Sequence changes in a minibinder against a Mangrovibacterium four helix bundle protein

Target, a four helix bundle protein from Mangrovibacterium: MTTPDQINFRNEMKIRLRTFVLDLLKMTEQIPYSQESKTLKAQLIRSGSSVYANYRAACRARSRNEFFAKLSIVVEEADETEMWLDLLILSEISNNDQTKRLHNESLEILKIMATARKNSN

Starting minibinder, 77 residues: MKLPPFNSSQRAELARLARLQRRFESSDDDDDDDPDDIDDALARLAEFEVSVLRFFLELMWEDDDAYDAVLAELERE

Modelled complex:
Amino acid sequence: MTTPDQINFRNEMKIRLRTFVLDLLKMTEQIPYSQESKTLKAQLIRSGSSVYANYRAACRARSRNEFFAKLSIVVEEADETEMWLDLLILSEISNNDQTKRLHNESLEILKIMATARKNSN
Amino acid sequence: MKLPPFNSSQRAELARLARLQRRFESSDDDDDDDPDDIDDALARLAEFEVSVLRFFLELMWEDDDAYDAVLAELERE
């Protein structure tokens, strides 16, 4: 069922997600401390890390049903990651070009994962 | 991949998360609590131990042998 093109896509996606999460860590490091920023940063880092970790697990799935279930977790965490980035920007806690780039990337990741889940059904 | 000089609490958290992730990657997605337990572990690291979380994110890039070697070193007590 898994083709060479799917394997290449998944490997490229793993690299992209790893880069994304590491960039989230770098961006959040620059946000000044406050009670609000502490909470938003922690939630964003958690959900972004979950996207990467769960996607890696989904790629090891041994059945279509297992892949769909694990990828559904990825979609949920990607959606939450987009929300936290949106809130950072709207709250002006972090609304620079780096944060906006990461928000745009989160929207692309969400779209890609939702499409992959739909196609795995 | 070389384990940083983490203290015993940091090593325990890393070992727990690495073990949970490995188990989740190798099993069916059923009613097991592994995804919720992983999420809780990530939440703690994201709030209190970002350096441990960063190492874990890099560890997941390694092949299974390197990953298992680090986990074995963490559990060598």

The site is mostly helical. It combines nonpolar target residues, including Val21, Leu22, Leu25, Ile45 and Ala53, with the ring of Tyr52 and a series of basic side chains: Arg18, Arg46, Arg56, Arg60, Lys70 and, in a loop, Arg62. All structures and binding outcomes here are computational estimates, and none has been measured. Each mutant is made from the running best, initially the starting design, and compared with it.

(1) The first mutant changes binder Glu47 to Pro and Glu58 to Gln, which is predicted to hurt binding greatly. Glu47, in helix 2, only grazes target Lys38 and Ala42, while Glu58, in helix 3, forms a salt bridge with target Arg18. The mutant has no reliable pose. Proline may disrupt the helix and neutral glutamine cannot keep the charge pair, so either change could be responsible. Neither is kept.

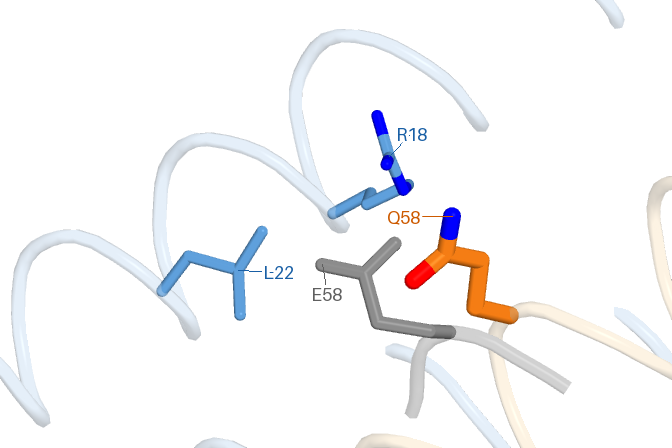
Binder Glu58 to Gln, laid onto the earlier pose near target Arg18 and Leu22, with the old side chain gray, the new one orange and target residues blue. Each close-up shows one of several predicted models, with close polar atoms joined by dashes; only those that persist from model to model count as bonds in the text.

(2) Predicted affinity after changing Gln21 to Val and Ala43 to Trp is sharply reduced. In helix 1, Gln21 rests against target Ala53 and hydrogen bonds to its backbone. Valine's side chain cannot make that bond and finds no lasting contact. In helix 2, Trp43 keeps alanine's contact with target Arg46 and adds target Ala42 and Gln43. The lost hydrogen bond is a plausible cause, and the mutant is set aside.

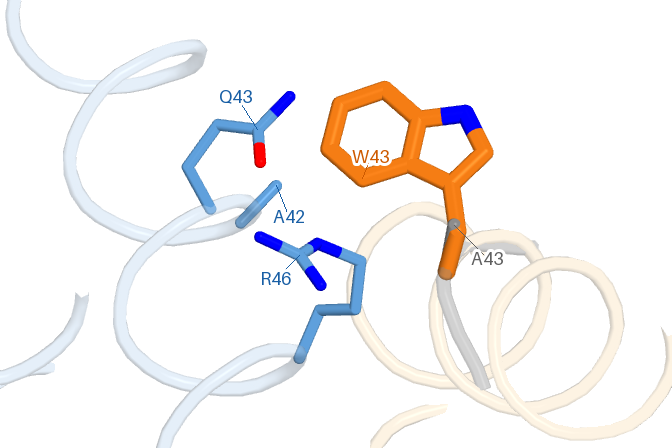
Binder Ala43 to Trp, with target Ala42, Gln43 and Arg46.

(3) Changing Asp28 to Glu and Ala43 to Tyr has essentially no effect on predicted binding. Loop residue Asp28 hardly reaches target Arg62 and Glu66, whereas the longer glutamate forms a salt bridge with Arg62. Tyr43 extends from target Arg46 to Ala42 and Gln43. Binder Ser27 gains a backbone hydrogen bond to target Arg62, but binder Ala46 loses target Arg46. Position 43 appears to tolerate a ring, although neither change is adopted.

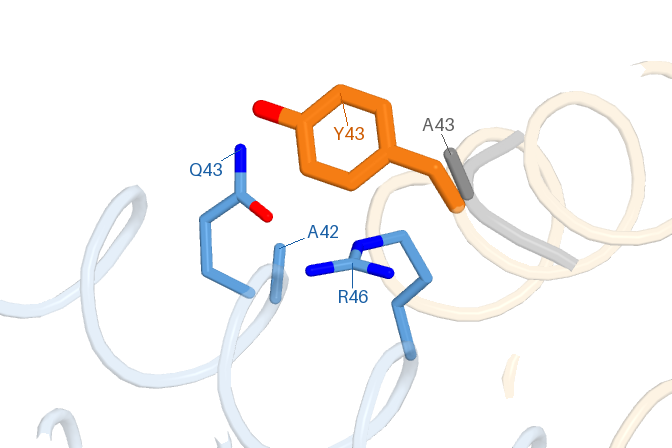
Binder Ala43 to Tyr, with target Ala42, Gln43 and Arg46.

(4) The Gln21 to Ile and Met60 to Asp substitutions strongly reduce computed affinity. No dependable pose emerges, and both are discarded. Isoleucine lacks the amide that bonds to target Ala53. Met60, in helix 3, lies against target Tyr52, Ala53 and Arg56, where a short, charged aspartate would probably cover less surface and be costly to bury.

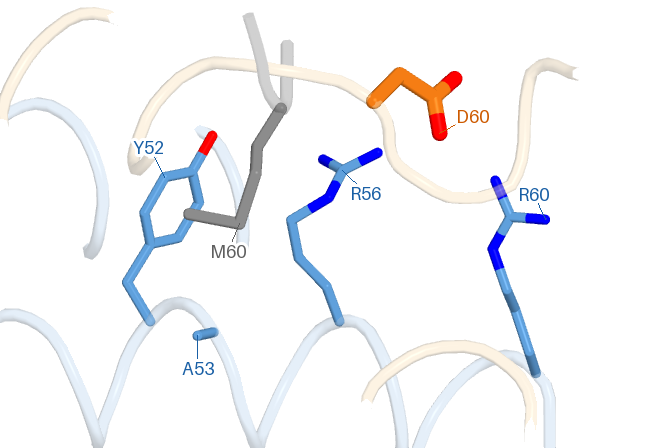
Binder Met60 to Asp, laid onto the earlier pose, with target Tyr52, Ala53, Arg56 and Arg60.

(5) The binder is modified by Arg54 to Met and Glu62 to Asp, and its predicted affinity falls steeply. Arg54, in helix 3, touches target Leu25 and pairs with target Glu29. In the mutant the pose shifts, and Met54 meets target Arg18, Leu22 and Tyr52. Loop residue 62 trades a glancing contact with target Arg56 for a salt bridge to target Lys70. Despite some gains elsewhere, binder Gln21 loses its hold on target Ala53, which may contribute to the decline. The starting design stays.

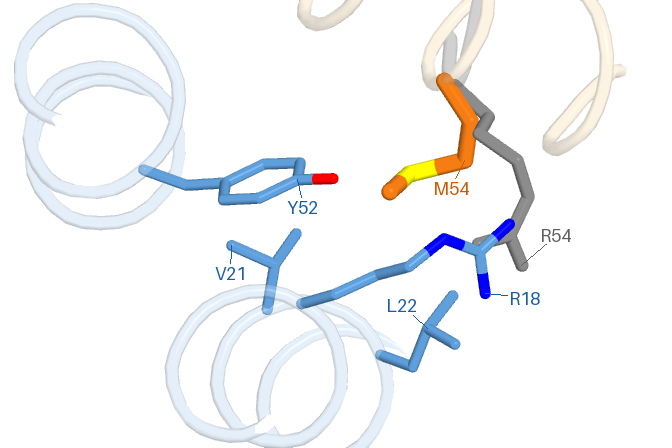
Binder Arg54 to Met, with the old binder laid onto the new pose near target Arg18, Val21, Leu22 and Tyr52.

(6) Following Gln21 to Met and Glu58 to Asp, the target is expected to be bound far worse than by the running best. The mutant cannot be placed with confidence and is dropped. Methionine cannot donate glutamine's hydrogen bond to target Ala53, and aspartate, though still acidic, may be too short to pair with target Arg18.

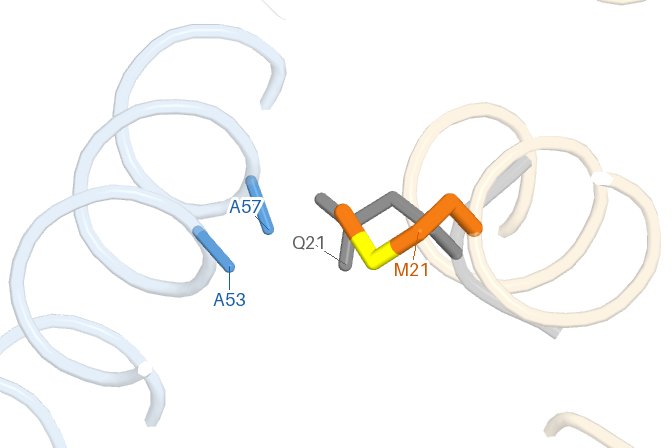
Binder Gln21 to Met, with target Ala53 and Ala57.

(7) The next mutant changes Glu25 to Val and Trp61 to Tyr, which hurts modelled binding severely. Glu25, in helix 1, lies against target Ala57 and forms a salt bridge with target Arg60; valine touches target Glu66 instead. In helix 3, Tyr61 retains tryptophan's contacts with target Ile15 and Arg18 but not Lys14. Binder Phe24 also leaves target Ala57 and Lys70 for Arg62, suggesting that the salt bridge helps seat helix 1. Neither change is kept.

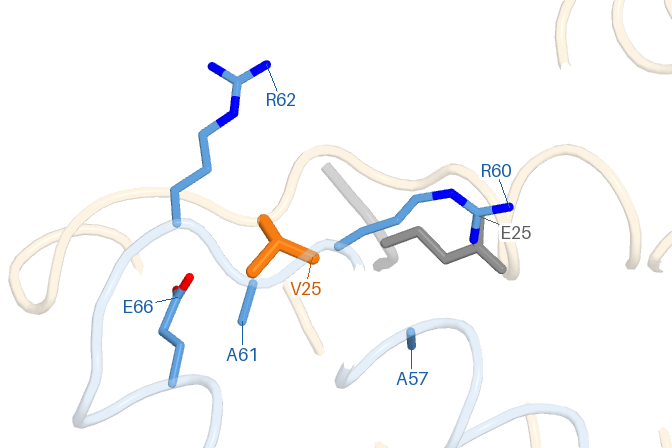
Binder Glu25 to Val, with the old binder laid onto the new pose near target Ala57, Arg60, Arg62 and Glu66.

(8) Changing Glu25 to Arg and Ala46 to Arg greatly weakens predicted binding. With no trustworthy pose, only the old contacts offer clues. The first change would put a positive charge beside target Arg60. The second would force a long cation into the spot where binder Ala46, in helix 2, fits against target Ala42, Ile45 and Arg46. Both are rejected.

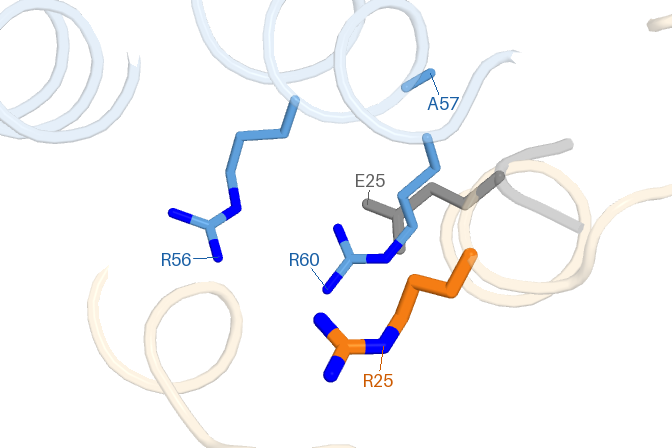
Binder Glu25 to Arg, with target Arg56, Ala57 and Arg60.

(9) The Phe24 to Arg and Val50 to Leu substitutions are roughly neutral for computed affinity. In helix 1, Arg24 keeps phenylalanine's packing and backbone hydrogen bond with target Lys70, and exchanges contact with target Ala57 for a hydrogen bond to target Asn54. In helix 3, Val50 only brushes target Leu25, whereas leucine reaches target Ile45. These gains may be offset as binder Arg54 loses its salt bridge to target Glu29 and binder Asp29 nears the like charge of target Glu66. The running best is unchanged.

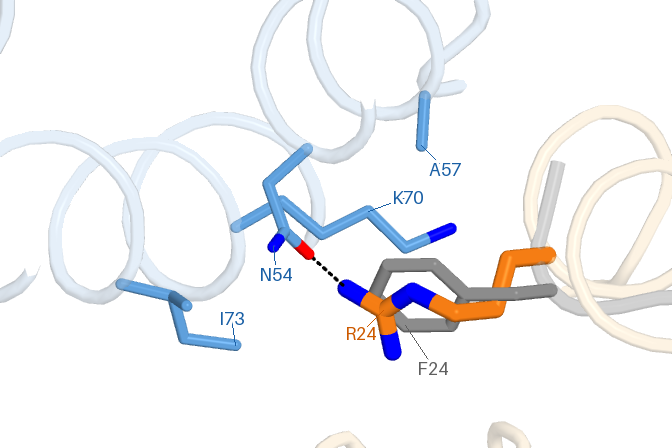
Binder Phe24 to Arg, with target Asn54, Ala57, Lys70 and Ile73.

(10) With Ala43 to Val and Ala46 to Gly, the binder's predicted affinity falls sharply. No reliable pose is found, and the mutant is discarded. Both original alanines touch target Arg46, and binder Ala46 also meets target Ala42 and Ile45. Glycine at 46 removes that packing methyl group, and both replacements favor helices less than alanine does, which may compound the loss.

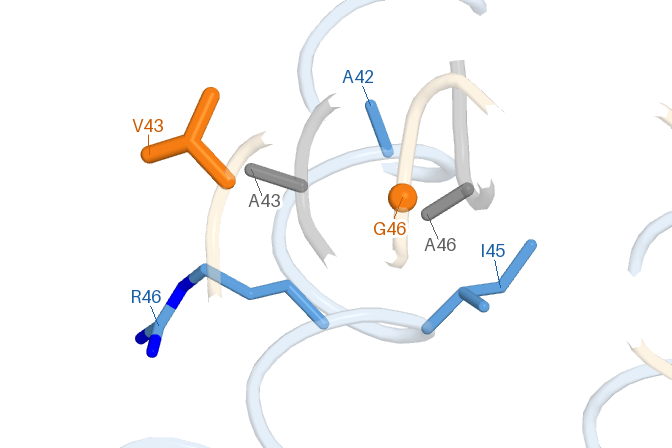
Binder Ala46 to Gly and Ala43 to Val, with target Ala42, Ile45 and Arg46.

(11) Following Ala43 to Gly and Leu57 to Val, the target is predicted to be bound better than by the running best. Gly43 retains only a faint contact with target Arg46. In helix 3, Val57 keeps leucine's contacts with target Val21 and Tyr52 and adds Leu22. Binder Phe24 gains contact with target Asn54, binder Glu25 with target Arg56, and binder Asp28 forms a salt bridge with target Arg62. Smaller side chains may let the binder settle more closely, though neither change can be credited alone. Both are carried forward.

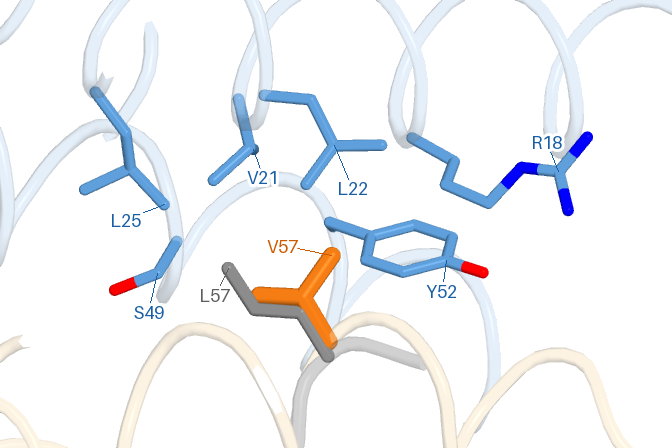
Binder Leu57 to Val, with target Val21, Leu22, Leu25 and Tyr52 among the residues drawn.

(12) Predicted affinity after changing Ser26 to Arg and Asp29 to Gly is about unchanged. Position 26, in helix 1, only skims target Arg62 with either side chain, and loop position 29 has no persistent contact before or after. The three contacts just gained by binder Phe24, Glu25 and Asp28 disappear, suggesting that they are not essential. Mutant 11 remains the running best.

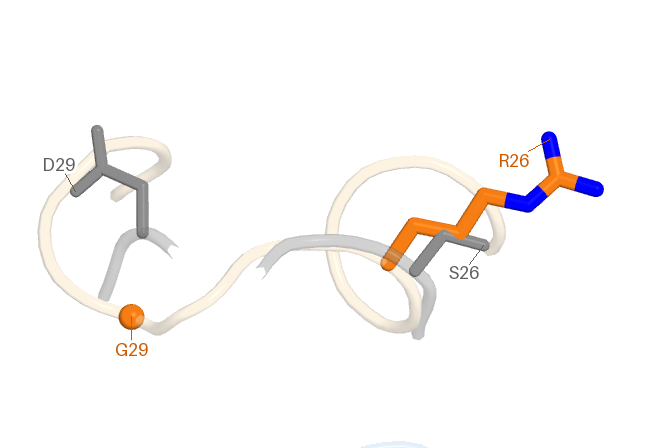
Binder Ser26 to Arg and Asp29 to Gly, with no target residue near enough to be drawn.

(13) Changing Gly43 to Glu and Met60 to Tyr greatly weakens modelled binding. Glu43 lies against target Arg46 and hydrogen bonds to target Gln43. Tyr60 still touches target Tyr52 and hydrogen bonds to target Arg56, but loses methionine's contact with target Ala53. Binder Leu53 also separates from target Leu25 and Ile45. The added bulk may hold the binder away from this nonpolar surface, and neither change is retained.

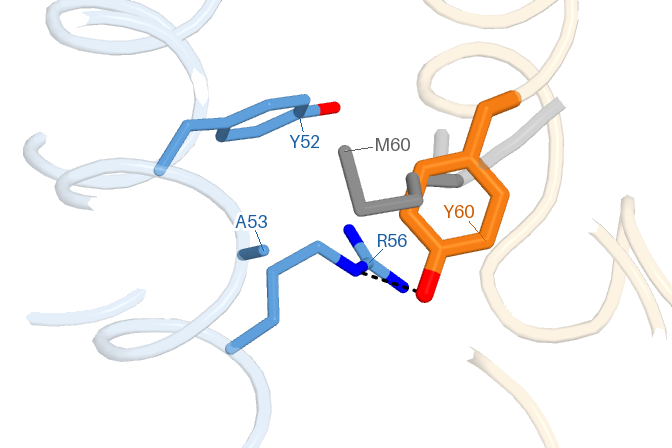
Binder Met60 to Tyr, with target Tyr52, Ala53 and Arg56.

(14) The Ser27 to Glu and Asp28 to Glu substitutions reduce predicted affinity. In the binder loop, Ser27 lightly touches target Glu66 and Lys70, whereas Glu27 lies against target Arg62 with a backbone hydrogen bond. Residue 28 loses its salt bridge to that arginine and has no stable partner. Mutant 12 loses the same bridge without penalty, so the contacts do not clearly explain this result. Both changes are dropped.

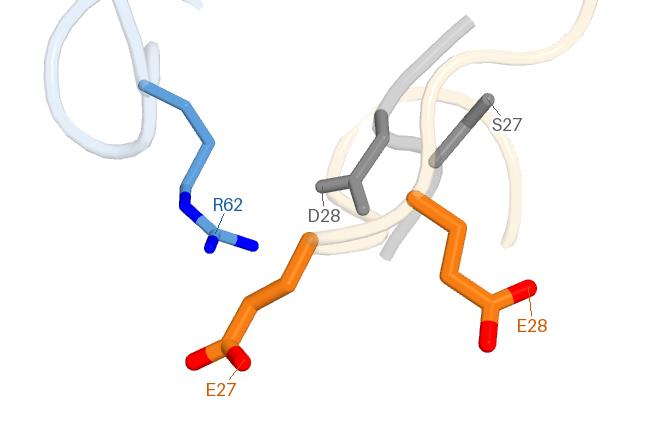
Binder Ser27 to Glu and Asp28 to Glu, with the old binder laid onto the new pose near target Arg62.

(15) The binder is modified by Asp34 to Ala and Trp61 to Ala, and its computed affinity rises. Position 34, in helix 2, has no lasting target contact in either form. Trp61 spans target Lys14, Ile15 and Arg18, while alanine touches only Arg18, and binder Glu25 loses a salt bridge to target Arg56. These losses do not explain the gain. Alanine may stabilize the helices or relieve crowding, but the two changes are not tested separately. This mutant becomes the running best.

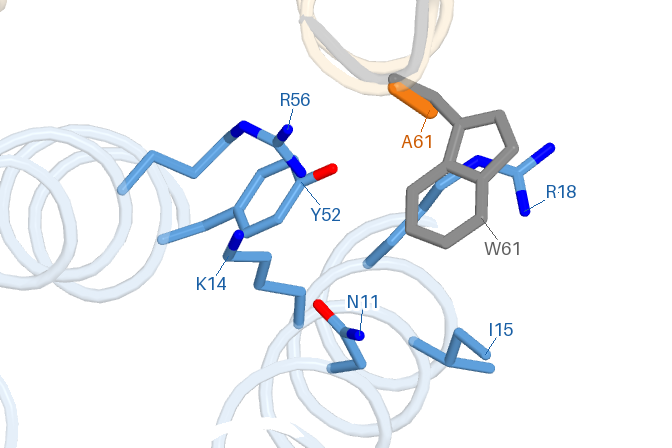
Binder Trp61 to Ala, with target residues including Lys14, Ile15 and Arg18.

(16) Following Phe24 to Leu and Met60 to Leu, the target is expected to be bound about as well as by the running best. Leu24 keeps the contact with target Ala57 and the backbone hydrogen bond to target Lys70, while its packing moves from Lys70 to target Asn54. Leu60 reproduces methionine's contacts with target Tyr52, Ala53 and Arg56. Leucine seems an adequate substitute at both positions, but neither change is adopted.

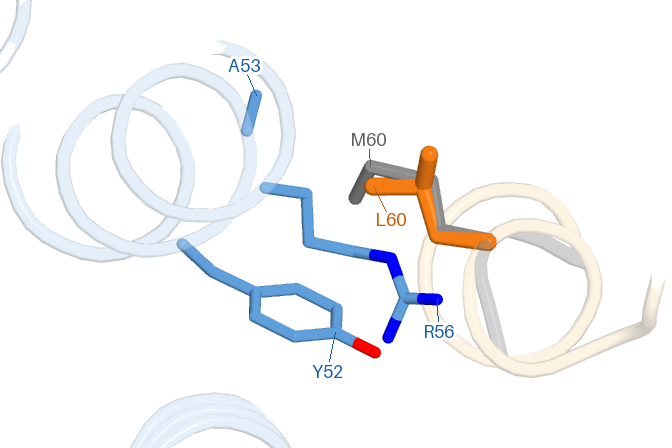
Binder Met60 to Leu, with target Tyr52, Ala53 and Arg56.

The best design overall is mutant 15, which carries Asp34 to Ala, Ala43 to Gly, Leu57 to Val and Trp61 to Ala. Its interface is modelled with confidence, and it is predicted to bind far better than the starting design.

Final sequence: MKLPPFNSSQRAELARLARLQRRFESSDDDDDDAPDDIDDALGRLAEFEVSVLRFFVELMAEDDDAYDAVLAELERE

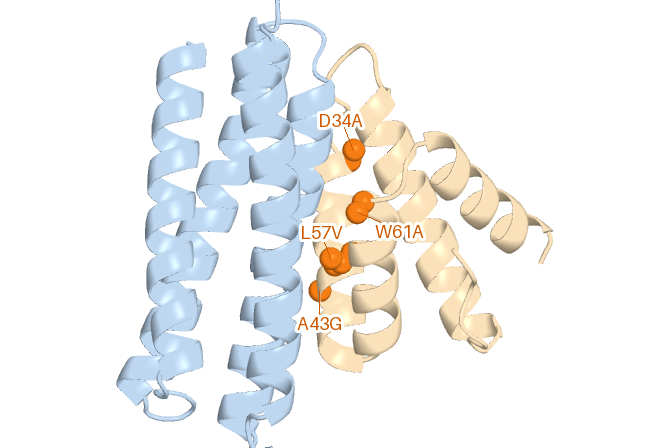
The whole final complex, with the target pale blue, the binder pale orange and the side chains that differ from the start as orange spheres.

The predictions favor a binder that meets this target's arginines with acids and its nonpolar surface with small or medium aliphatic side chains. Binder Glu25 and Asp64 pair with target Arg60, binder Asp39 with target Arg46, and binder Asp28 with target Arg62, while binder Gln21 supplies an amide to the backbone of target Ala53. Packing comes from binder Pro35, Leu42, Ala46, Leu53 and Val57, with methionine or leucine at 60. Binder position 24 accepts phenylalanine, leucine or arginine, each keeping the backbone bond to target Lys70. Both favorable pairs of changes make side chains smaller, at 43 and 57 and at 34 and 61, so more contact is not in itself an advantage.

Because every change comes with a partner, what to avoid is an inference. The predictions disfavor mutants that make binder Gln21 nonpolar, replace Glu25, Arg54 or Glu58, or put arginine or glycine at 46, proline at 47, or aspartate or tyrosine at 60.